The target is Prp, a ribosomal-processing cysteine protease from Allobaculum. The site considered here combines a helical surface with neighbouring strands and loops, and the binder is a helical miniprotein of 93 residues. All structures and all gains or losses in binding described below are computed, and none has been checked by experiment.

Target sequence: MIRITVDLNQRNDIVSLQITGHADSAPYGKDLVCAGVSAVAITGLNAIDELFPDACDLECSNNRIRAAVRKPNAELQTALLMLATQLRNLAEDSAEYVTMETRQL

Starting binder sequence: HRPSPEELRDARAELADDVAELLREARRSVPPDDPSAPLVRELYASAARRVRRPGFGAIRIALGLVDIFSDSEEIREARRRALARLRELERAS

Structure prediction before any mutation:
């Protein structure tokens, strides 16, 4: 199961977004779903880094892809919301293998 | 003992070149019959083009891409060495 987690602060701003786990499925379901979610997350992190240098702490490894906000601003919030919405759409389309939760901190 | 700003710049450029080559090697090693192969190959190619960008973010993401998708122990060991070099440069910067 791939798990996407969005953490919100008390003002409902995104403070972190992460992807953990992997799809345990038939040959195509596991590899293709994981690759698709990873592609969206990785290209999204690249875009965040380009548009907002040093604004997020970024982690990318085989067990976690994560962006945590370090220098908040409104334009970054819009970009993070777009990325979170893209990931939600993928999770809804692949609900057998991908779950997404939003957490209030 | 502490590198000069010029030495740091040169070391970063050398690291970026080495990571770009690692990504090209990783791209060549993607199994051709994997259904995700075209996507993964494009991700490696795109990361290789981006590692020369200022800062360390593109290099960090590129090394993560290798960790996620490469099954080659040789490539994964090269990734670990590159990551150690990245961390050393970040500390010195």
């Amino acid at each position: 199961m791939i798990r996407i987690t969005v953490d919100l602060n008390q003002r409902n701003d995104i403070v972190s977004l992460q992807i953990t786990g992997h799809a345990d499925s038939a040959p195509y379901g596991k590899d293709l779903v994981c690759a698709g979610v990873s592609a969206v997350a990785i290209t999204g992190l690249n875009a965040i880094d380009e548009l907002f240098p040093d604004a997020c702490d970024l982690e990318c490894s085989n067990n976690r892809i994560r962006a945590a906000v370090r220098k908040p601003n409104a334009e970054l919030q819009t970009a993070l919301l777009m990325l979170a919405t893209q990931l939600r759409n993928l999770a809804e389309d692949s609900a057998e293998y991908v779950t997404m939760e939003t957490r209030q901190l | 003992h502490r590198p000069s700003p010029e030495e740091l710049r040169d070391a970063r450029a050398e690291l970026a070149d080495d990571v770009a080559e690692l990504l090209r090697e990783a791209r060549r090693s993607v199994p051709p019959d994997d259904p995700s192969a075209p996507l993964v190959r494009e991700l490696y190619a795109s990361a290789a083009r981006r590692v020369r960008r200022p800062g360390f973010g593109a290099i960090r993401i590129a090394l993560g891409l290798v960790d996620i998708f490469s099954d080659s122990e040789e490539i994964r060991e090269a990734r670990r060495r590159a990551l150690a070099r990245l961390r050393e440069l970040e500390r010195a910067s």

In the starting model, helix 2 of the binder lays L39 against target A35 and A39, and L43 against A39. Binder R50 and R53 form salt bridges with target E50. Along binder helix 3, R60 meets target L58, I61 meets L45, N46 and L58, and D67 hydrogen-bonds to the backbone of N62. Further on, binder I68 rests against target S61 and I65, and F69 against A35 and S38. This design is the initial lead. Mutations always refer to the binder, and each variant is made from, and compared with, the current lead.

The first variant, R50E/I68L, is predicted to weaken binding. It cannot be placed reliably on the target, so its contacts are unknown. R50E puts a negative charge where a positive one paired with target E50, while I68L changes the branching of a side chain fitted against target S61 and I65. Either could be responsible.

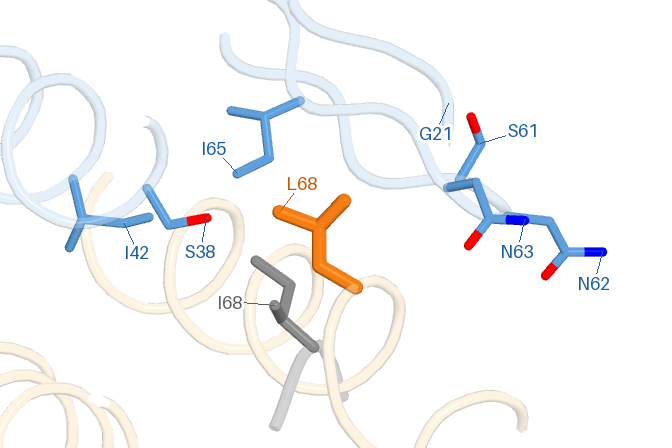
I68L near target S38, I42, S61 and I65, with the old side chain in gray, the new one in orange and target residues in blue. Each close-up shows one of several predicted models, with close polar atoms joined by dashes; the description keeps to bonds found in a majority of the models.

With S70A/S72D, predicted affinity increases. Both positions lie in the loop after helix 3, and neither has a persistent contact with the target before or after mutation. Nearby, binder I68 gains a contact with target H22. The pair may help the end of the helix settle, although the contacts establish neither the cause nor which mutation matters. This variant becomes the current lead.

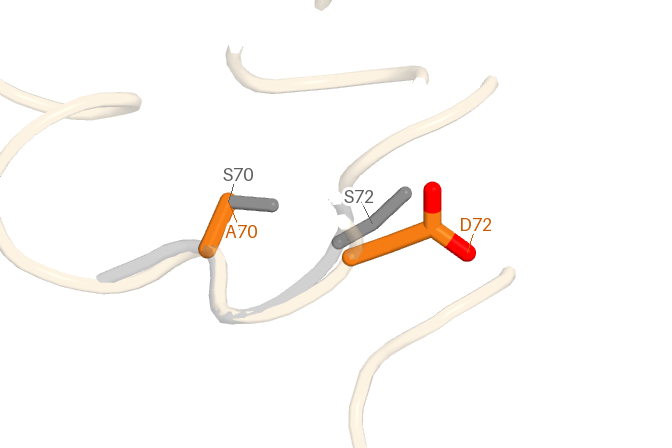
S70A/S72D, with no target residue near enough to be drawn.

F69V scores far below the current lead. The phenylalanine ring lies against A35 and S38 on the target helix, and with valine in its place the model finds no dependable binding arrangement. Valine is also hydrophobic, but it is short and branches close to the backbone, so it probably cannot span the gap that the ring fills.

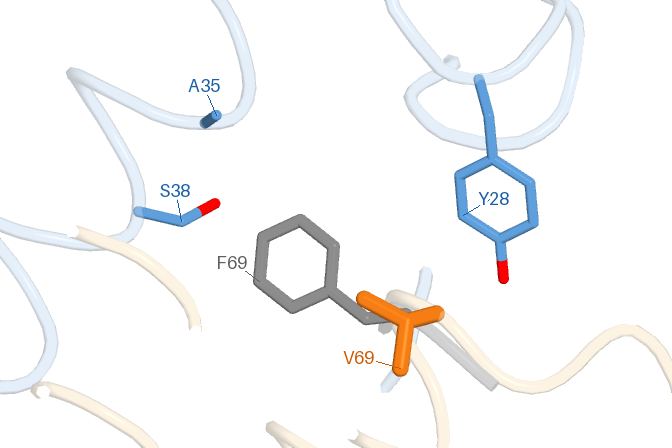
F69V beside target Y28, A35 and S38.

R50E/R53Q is expected to hurt binding. In the current lead, these arginines, on helix 2 and the following loop, form salt bridges with target E50. The new glutamate instead brings a like charge close to that residue, and the neutral glutamine makes no lasting contact. The individual costs cannot be separated, but together they suggest that this acidic patch prefers a positive partner.

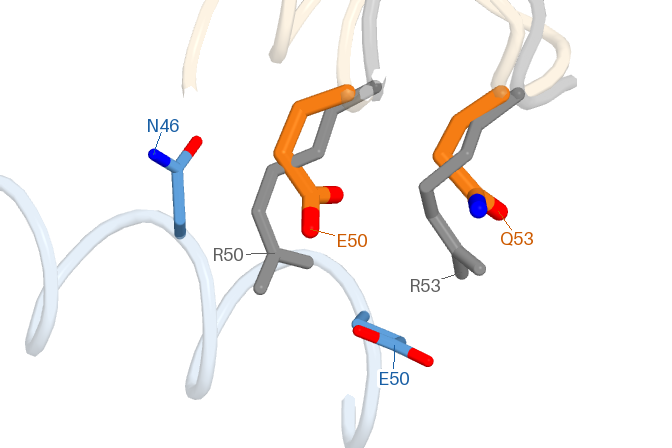
R50E/R53Q with target N46 and E50.

For A58E, predicted affinity decreases sharply. Binder A58, on helix 3, only grazes target D49, and the glutamate variant has no well-defined position on the target. A larger side chain may crowd this spot, and a negative one would also face repulsion from D49. A residue that makes little contact is not necessarily free to change.

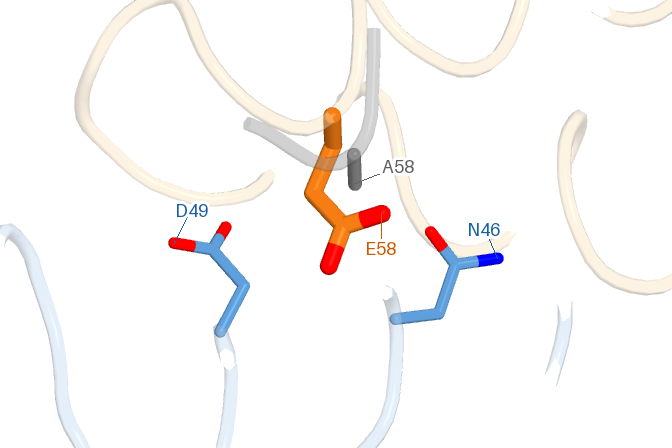
A58E next to target N46 and D49.

Predicted binding is reduced by S36V/I68L. On helix 2, valine turns the serine's glancing contact with target L32 and A35 into closer packing. On helix 3, leucine keeps target I65 but exchanges H22 and S61 for I42 and N62. Elsewhere, binder I61 picks up target L58, while binder R53 loses its salt bridge to target E50. The new packing apparently does not repay what is disturbed. Both variants containing I68L have fallen below their leads, which casts suspicion on it, though neither tests it alone.

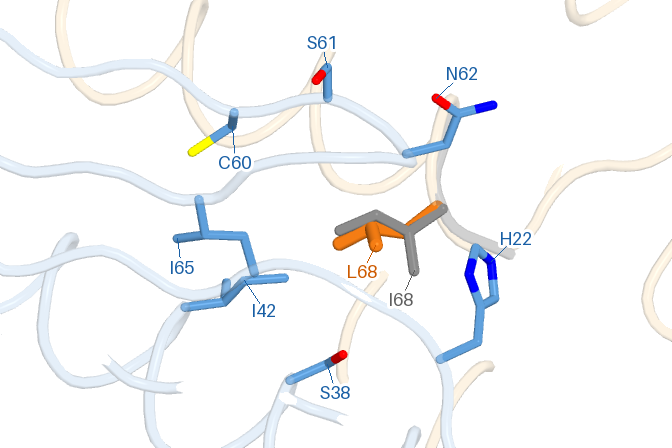
I68L, from S36V/I68L, among target H22, I42, S61, N62 and I65.

E42R/I68A is predicted to weaken binding greatly, and yields no trustworthy model of the complex. Binder E42, on helix 2, has no regular partner on the target, whereas I68 fits among target H22, S61 and I65. Removing most of that hydrophobic side chain is the likelier cause, but the accompanying charge reversal cannot be excluded.

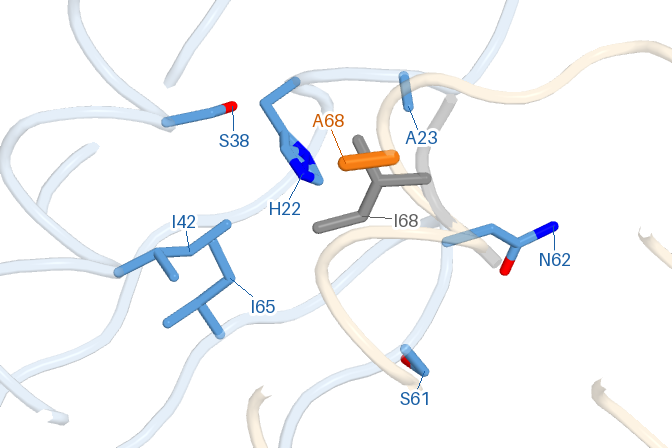
I68A, from E42R/I68A, with target H22, S61, I65 and their neighbours.

The variant F69K scores below the current lead. Lysine loses the ring's contact with target S38 and only brushes A35, although binder L65 now lies against target I42. The loss is smaller than with valine, perhaps because the long lysine chain can cover part of the same space. Neither replacement offers the broad, flat nonpolar face of phenylalanine.

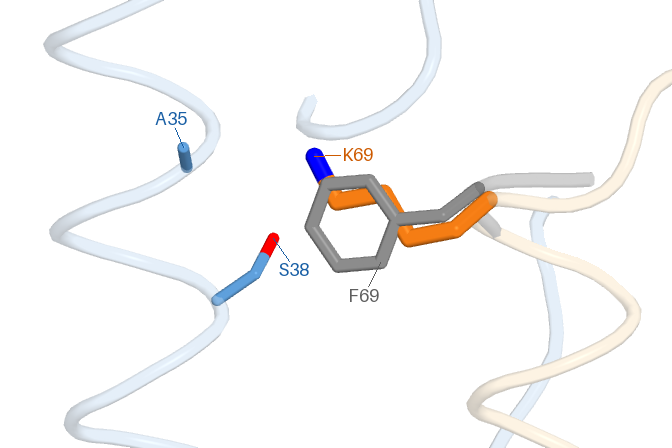
F69K alongside target A35 and S38.

Predicted affinity decreases with I61V. In the current lead, this helix 3 isoleucine sits against L45 and N46 of the target helix. Valine, one methylene group smaller, keeps N46 but meets I42 in place of L45. Even this conservative mutation has a cost, suggesting that the full reach of isoleucine is useful.

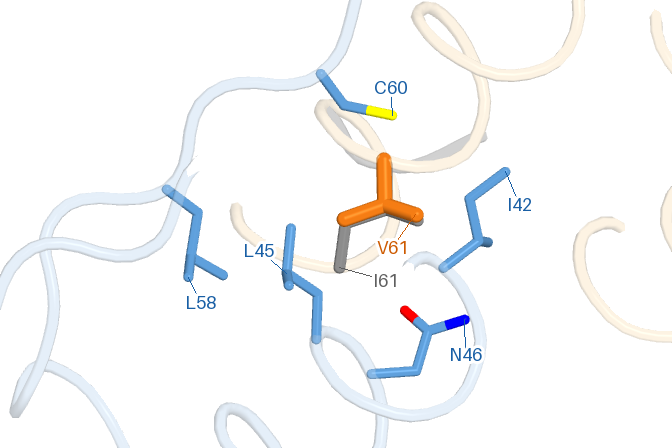
I61V facing target I42, L45, N46 and L58.

I61A is expected to hurt binding severely. Alanine removes most of the side chain that touched target L45 and N46, and the binder no longer docks convincingly. The order of isoleucine, then valine, then alanine follows side-chain size, as would be expected for a hydrophobic anchor whose shortening leaves a growing cavity.

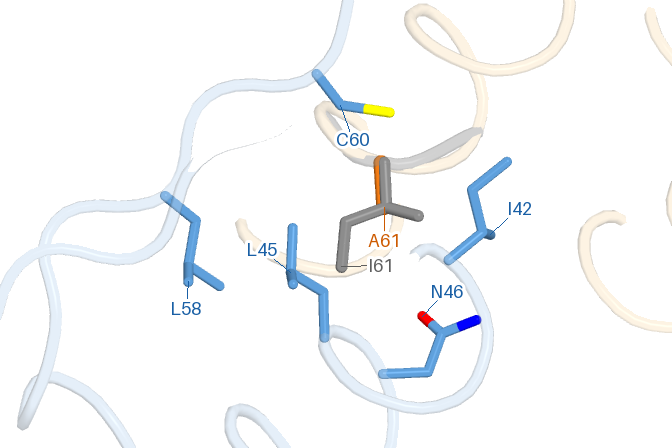
I61A laid onto the current lead's pose, with target I42, L45, N46 and L58.

With R60Y/G64D, predicted binding is greatly reduced. Both positions are on helix 3, facing a target strand: binder R60 rests on target L58, and G64 lightly touches C60 and S61. The variant's placement is too uncertain to assign new contacts. Glycine lets a helix approach closely, so an aspartate may collide with the strand or bury a charge, but the tyrosine could also contribute.

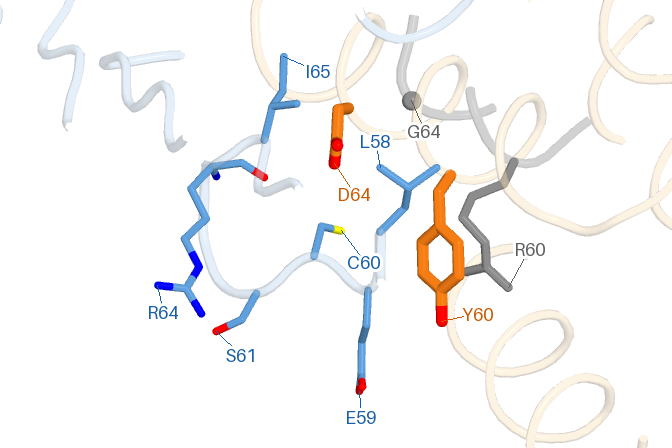
R60Y/G64D along target L58, E59, C60 and S61.

R60Y/F69Y also scores far below the current lead. Binder Y60 retains target L58 and adds E59, while Y69 contacts A23 and A35 and hydrogen-bonds to the A35 backbone. However, the binder shifts as a whole. Its I61 gains target L58 and its D67 bonds to the backbone of N63, but D67 loses contacts with S61 and N62, and I68 loses H22. Accommodating the tyrosines seems to pull helix 3 out of a better fit, and the blame cannot be assigned to either alone.

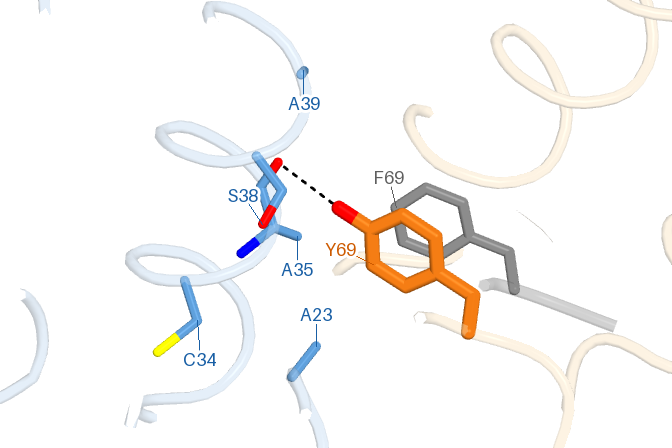
F69Y, from R60Y/F69Y, near target A23, A35 and S38.

L65A/A82L is predicted to strengthen binding. Position 65 on helix 3 makes only marginal contact with target I42 and C60, as either leucine or alanine, and position 82 on helix 4 has no sustained contact in either form. Binder F69, however, now reaches target I42. The smaller residue at 65 may make room for the ring, and L82 may improve the binder's own packing, but their effects are not isolated. Both mutations are carried forward in the new lead.

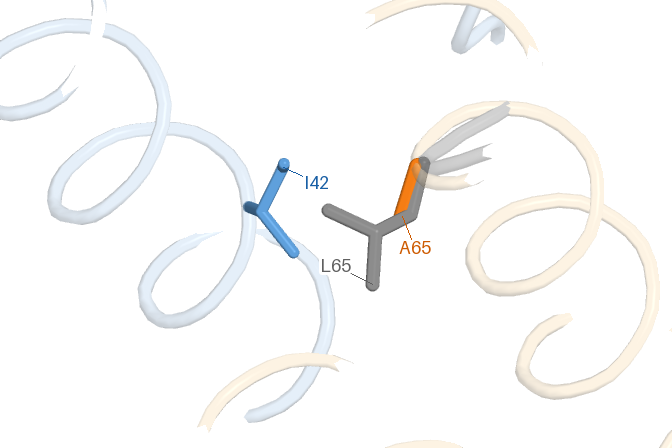
L65A, from L65A/A82L, beside target I42.

Predicted affinity decreases steeply for I61E/G64N, and no reliable complex emerges. Glutamate puts a charge where isoleucine met target L45 and N46, and asparagine adds bulk where glycine skimmed C60 and S61. The result agrees with the earlier preference for a sizeable hydrophobic residue at 61. It is also consistent with a lack of room at 64, although that position has changed only in combination.

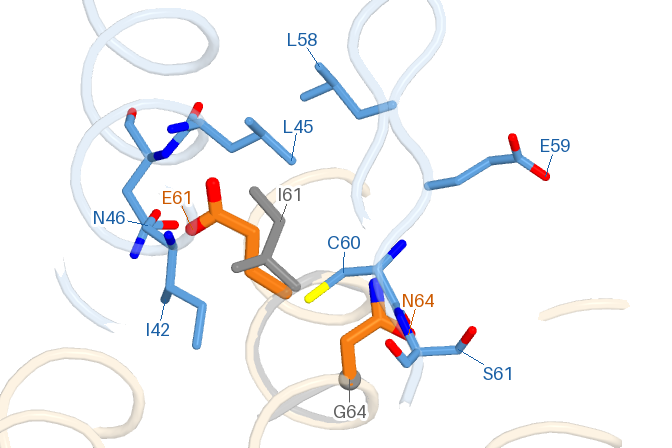
I61E/G64N laid onto the current lead's pose, with target L45, N46, C60 and S61.

I68H is expected to hurt binding substantially. Histidine contacts and hydrogen-bonds to target S38, and also bonds to the backbone of S61, but it gives up the isoleucine's packing against H22 and I65. As a single mutation, it shows directly that the prediction is sensitive to position 68. Polar groups must shed water to form such bonds, and here the bonds probably cannot make up for the lost nonpolar fit.

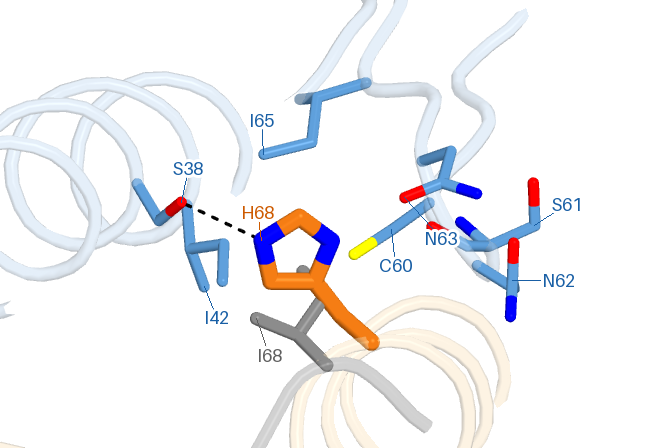
I68H among target S38, I42, S61 and I65.

Predicted binding is improved by P31S. This position lies in the loop before helix 2, and neither proline nor serine holds a contact with the target. Serine might allow the loop to adopt a more favorable shape, but the contacts do not explain the gain. The mutation is kept, and this variant becomes the current lead.

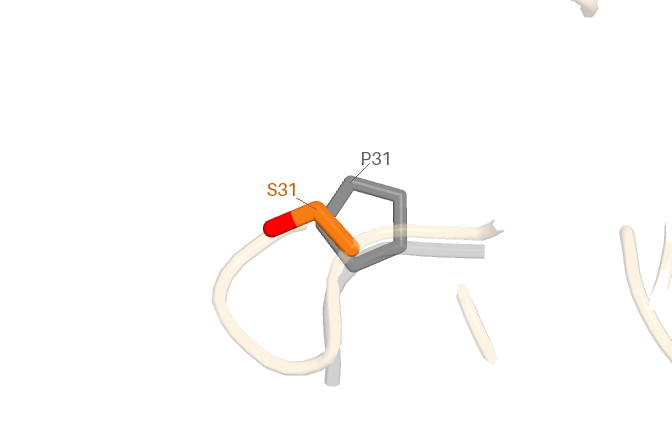
P31S, with no target residue within drawing range.

A58M scores far below the current lead. Alanine only skims target N46 and D49, whereas methionine presses against N46. At the same time, binder R50 loses both its contact with target N46 and its salt bridge to target E50, and binder R53 loses contact with that glutamate. The longer side chain appears to displace the arginines. Since neutral methionine and charged glutamate both fare badly here, limited space is the simplest shared explanation.

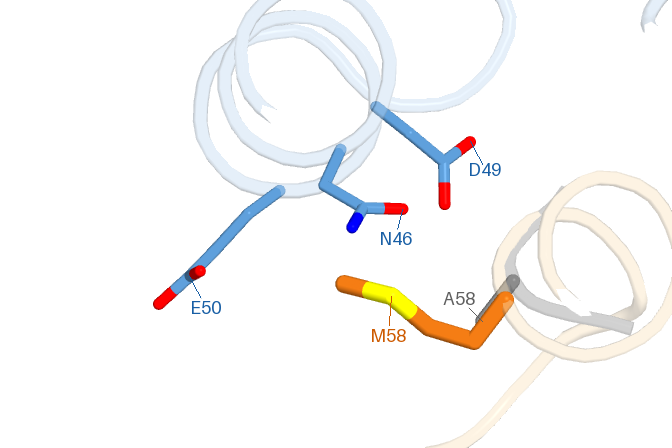
A58M with target N46, D49 and E50.

The best design overall carries P31S/L65A/S70A/S72D/A82L and scores far above the starting binder.

Final binder sequence: HRPSPEELRDARAELADDVAELLREARRSVSPDDPSAPLVRELYASAARRVRRPGFGAIRIALGAVDIFADDEEIREARRRLLARLRELERAS

Its interface is modelled with confidence and retains the main helical contacts. Compared with the start, binder I68 also reaches target H22, and F69 extends to G29 and I42. Binder S36 hydrogen-bonds to the backbone of target G29, D67 adds a hydrogen bond to N62, and D71 forms a salt bridge with K30. Binder R50 keeps its salt bridge to target E50, while R53 now simply lies against that residue. None of the retained mutations makes a substantial contact itself, so their benefit is probably indirect.

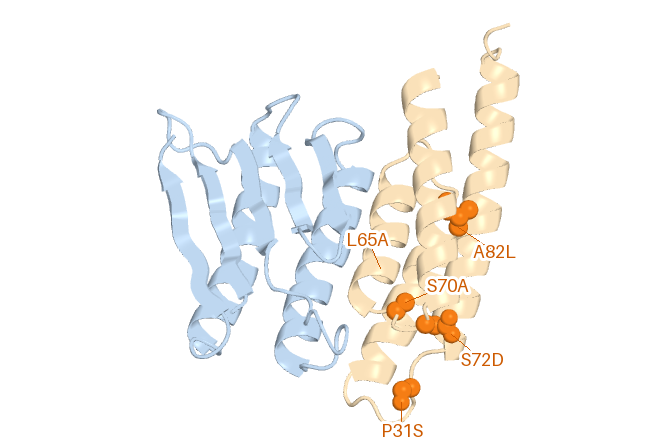
The final complex, with the target in pale blue, the binder in pale orange and side chains that differ from the start as orange spheres.

For this target, the predictions favor closely fitted hydrophobic side chains on binder helix 3: isoleucine at 61 against target L45 and N46, isoleucine at 68 among H22, S61 and I65, and phenylalanine at 69 against A35, S38 and I42. Around these, they favor positive charge at binder 50 and 53 near target E50, alanine at 58 and, less certainly, glycine at 64 and alanine at 65. Binder L39, L43 and D67 also support the modelled interface, although no variant tests them. The changes they disfavor are shrinking the hydrophobic anchors or making them polar, adding bulk at 58, and placing negative charge near target D49 and E50. A new contact or hydrogen bond is unlikely to raise predicted affinity if it displaces the packing already there.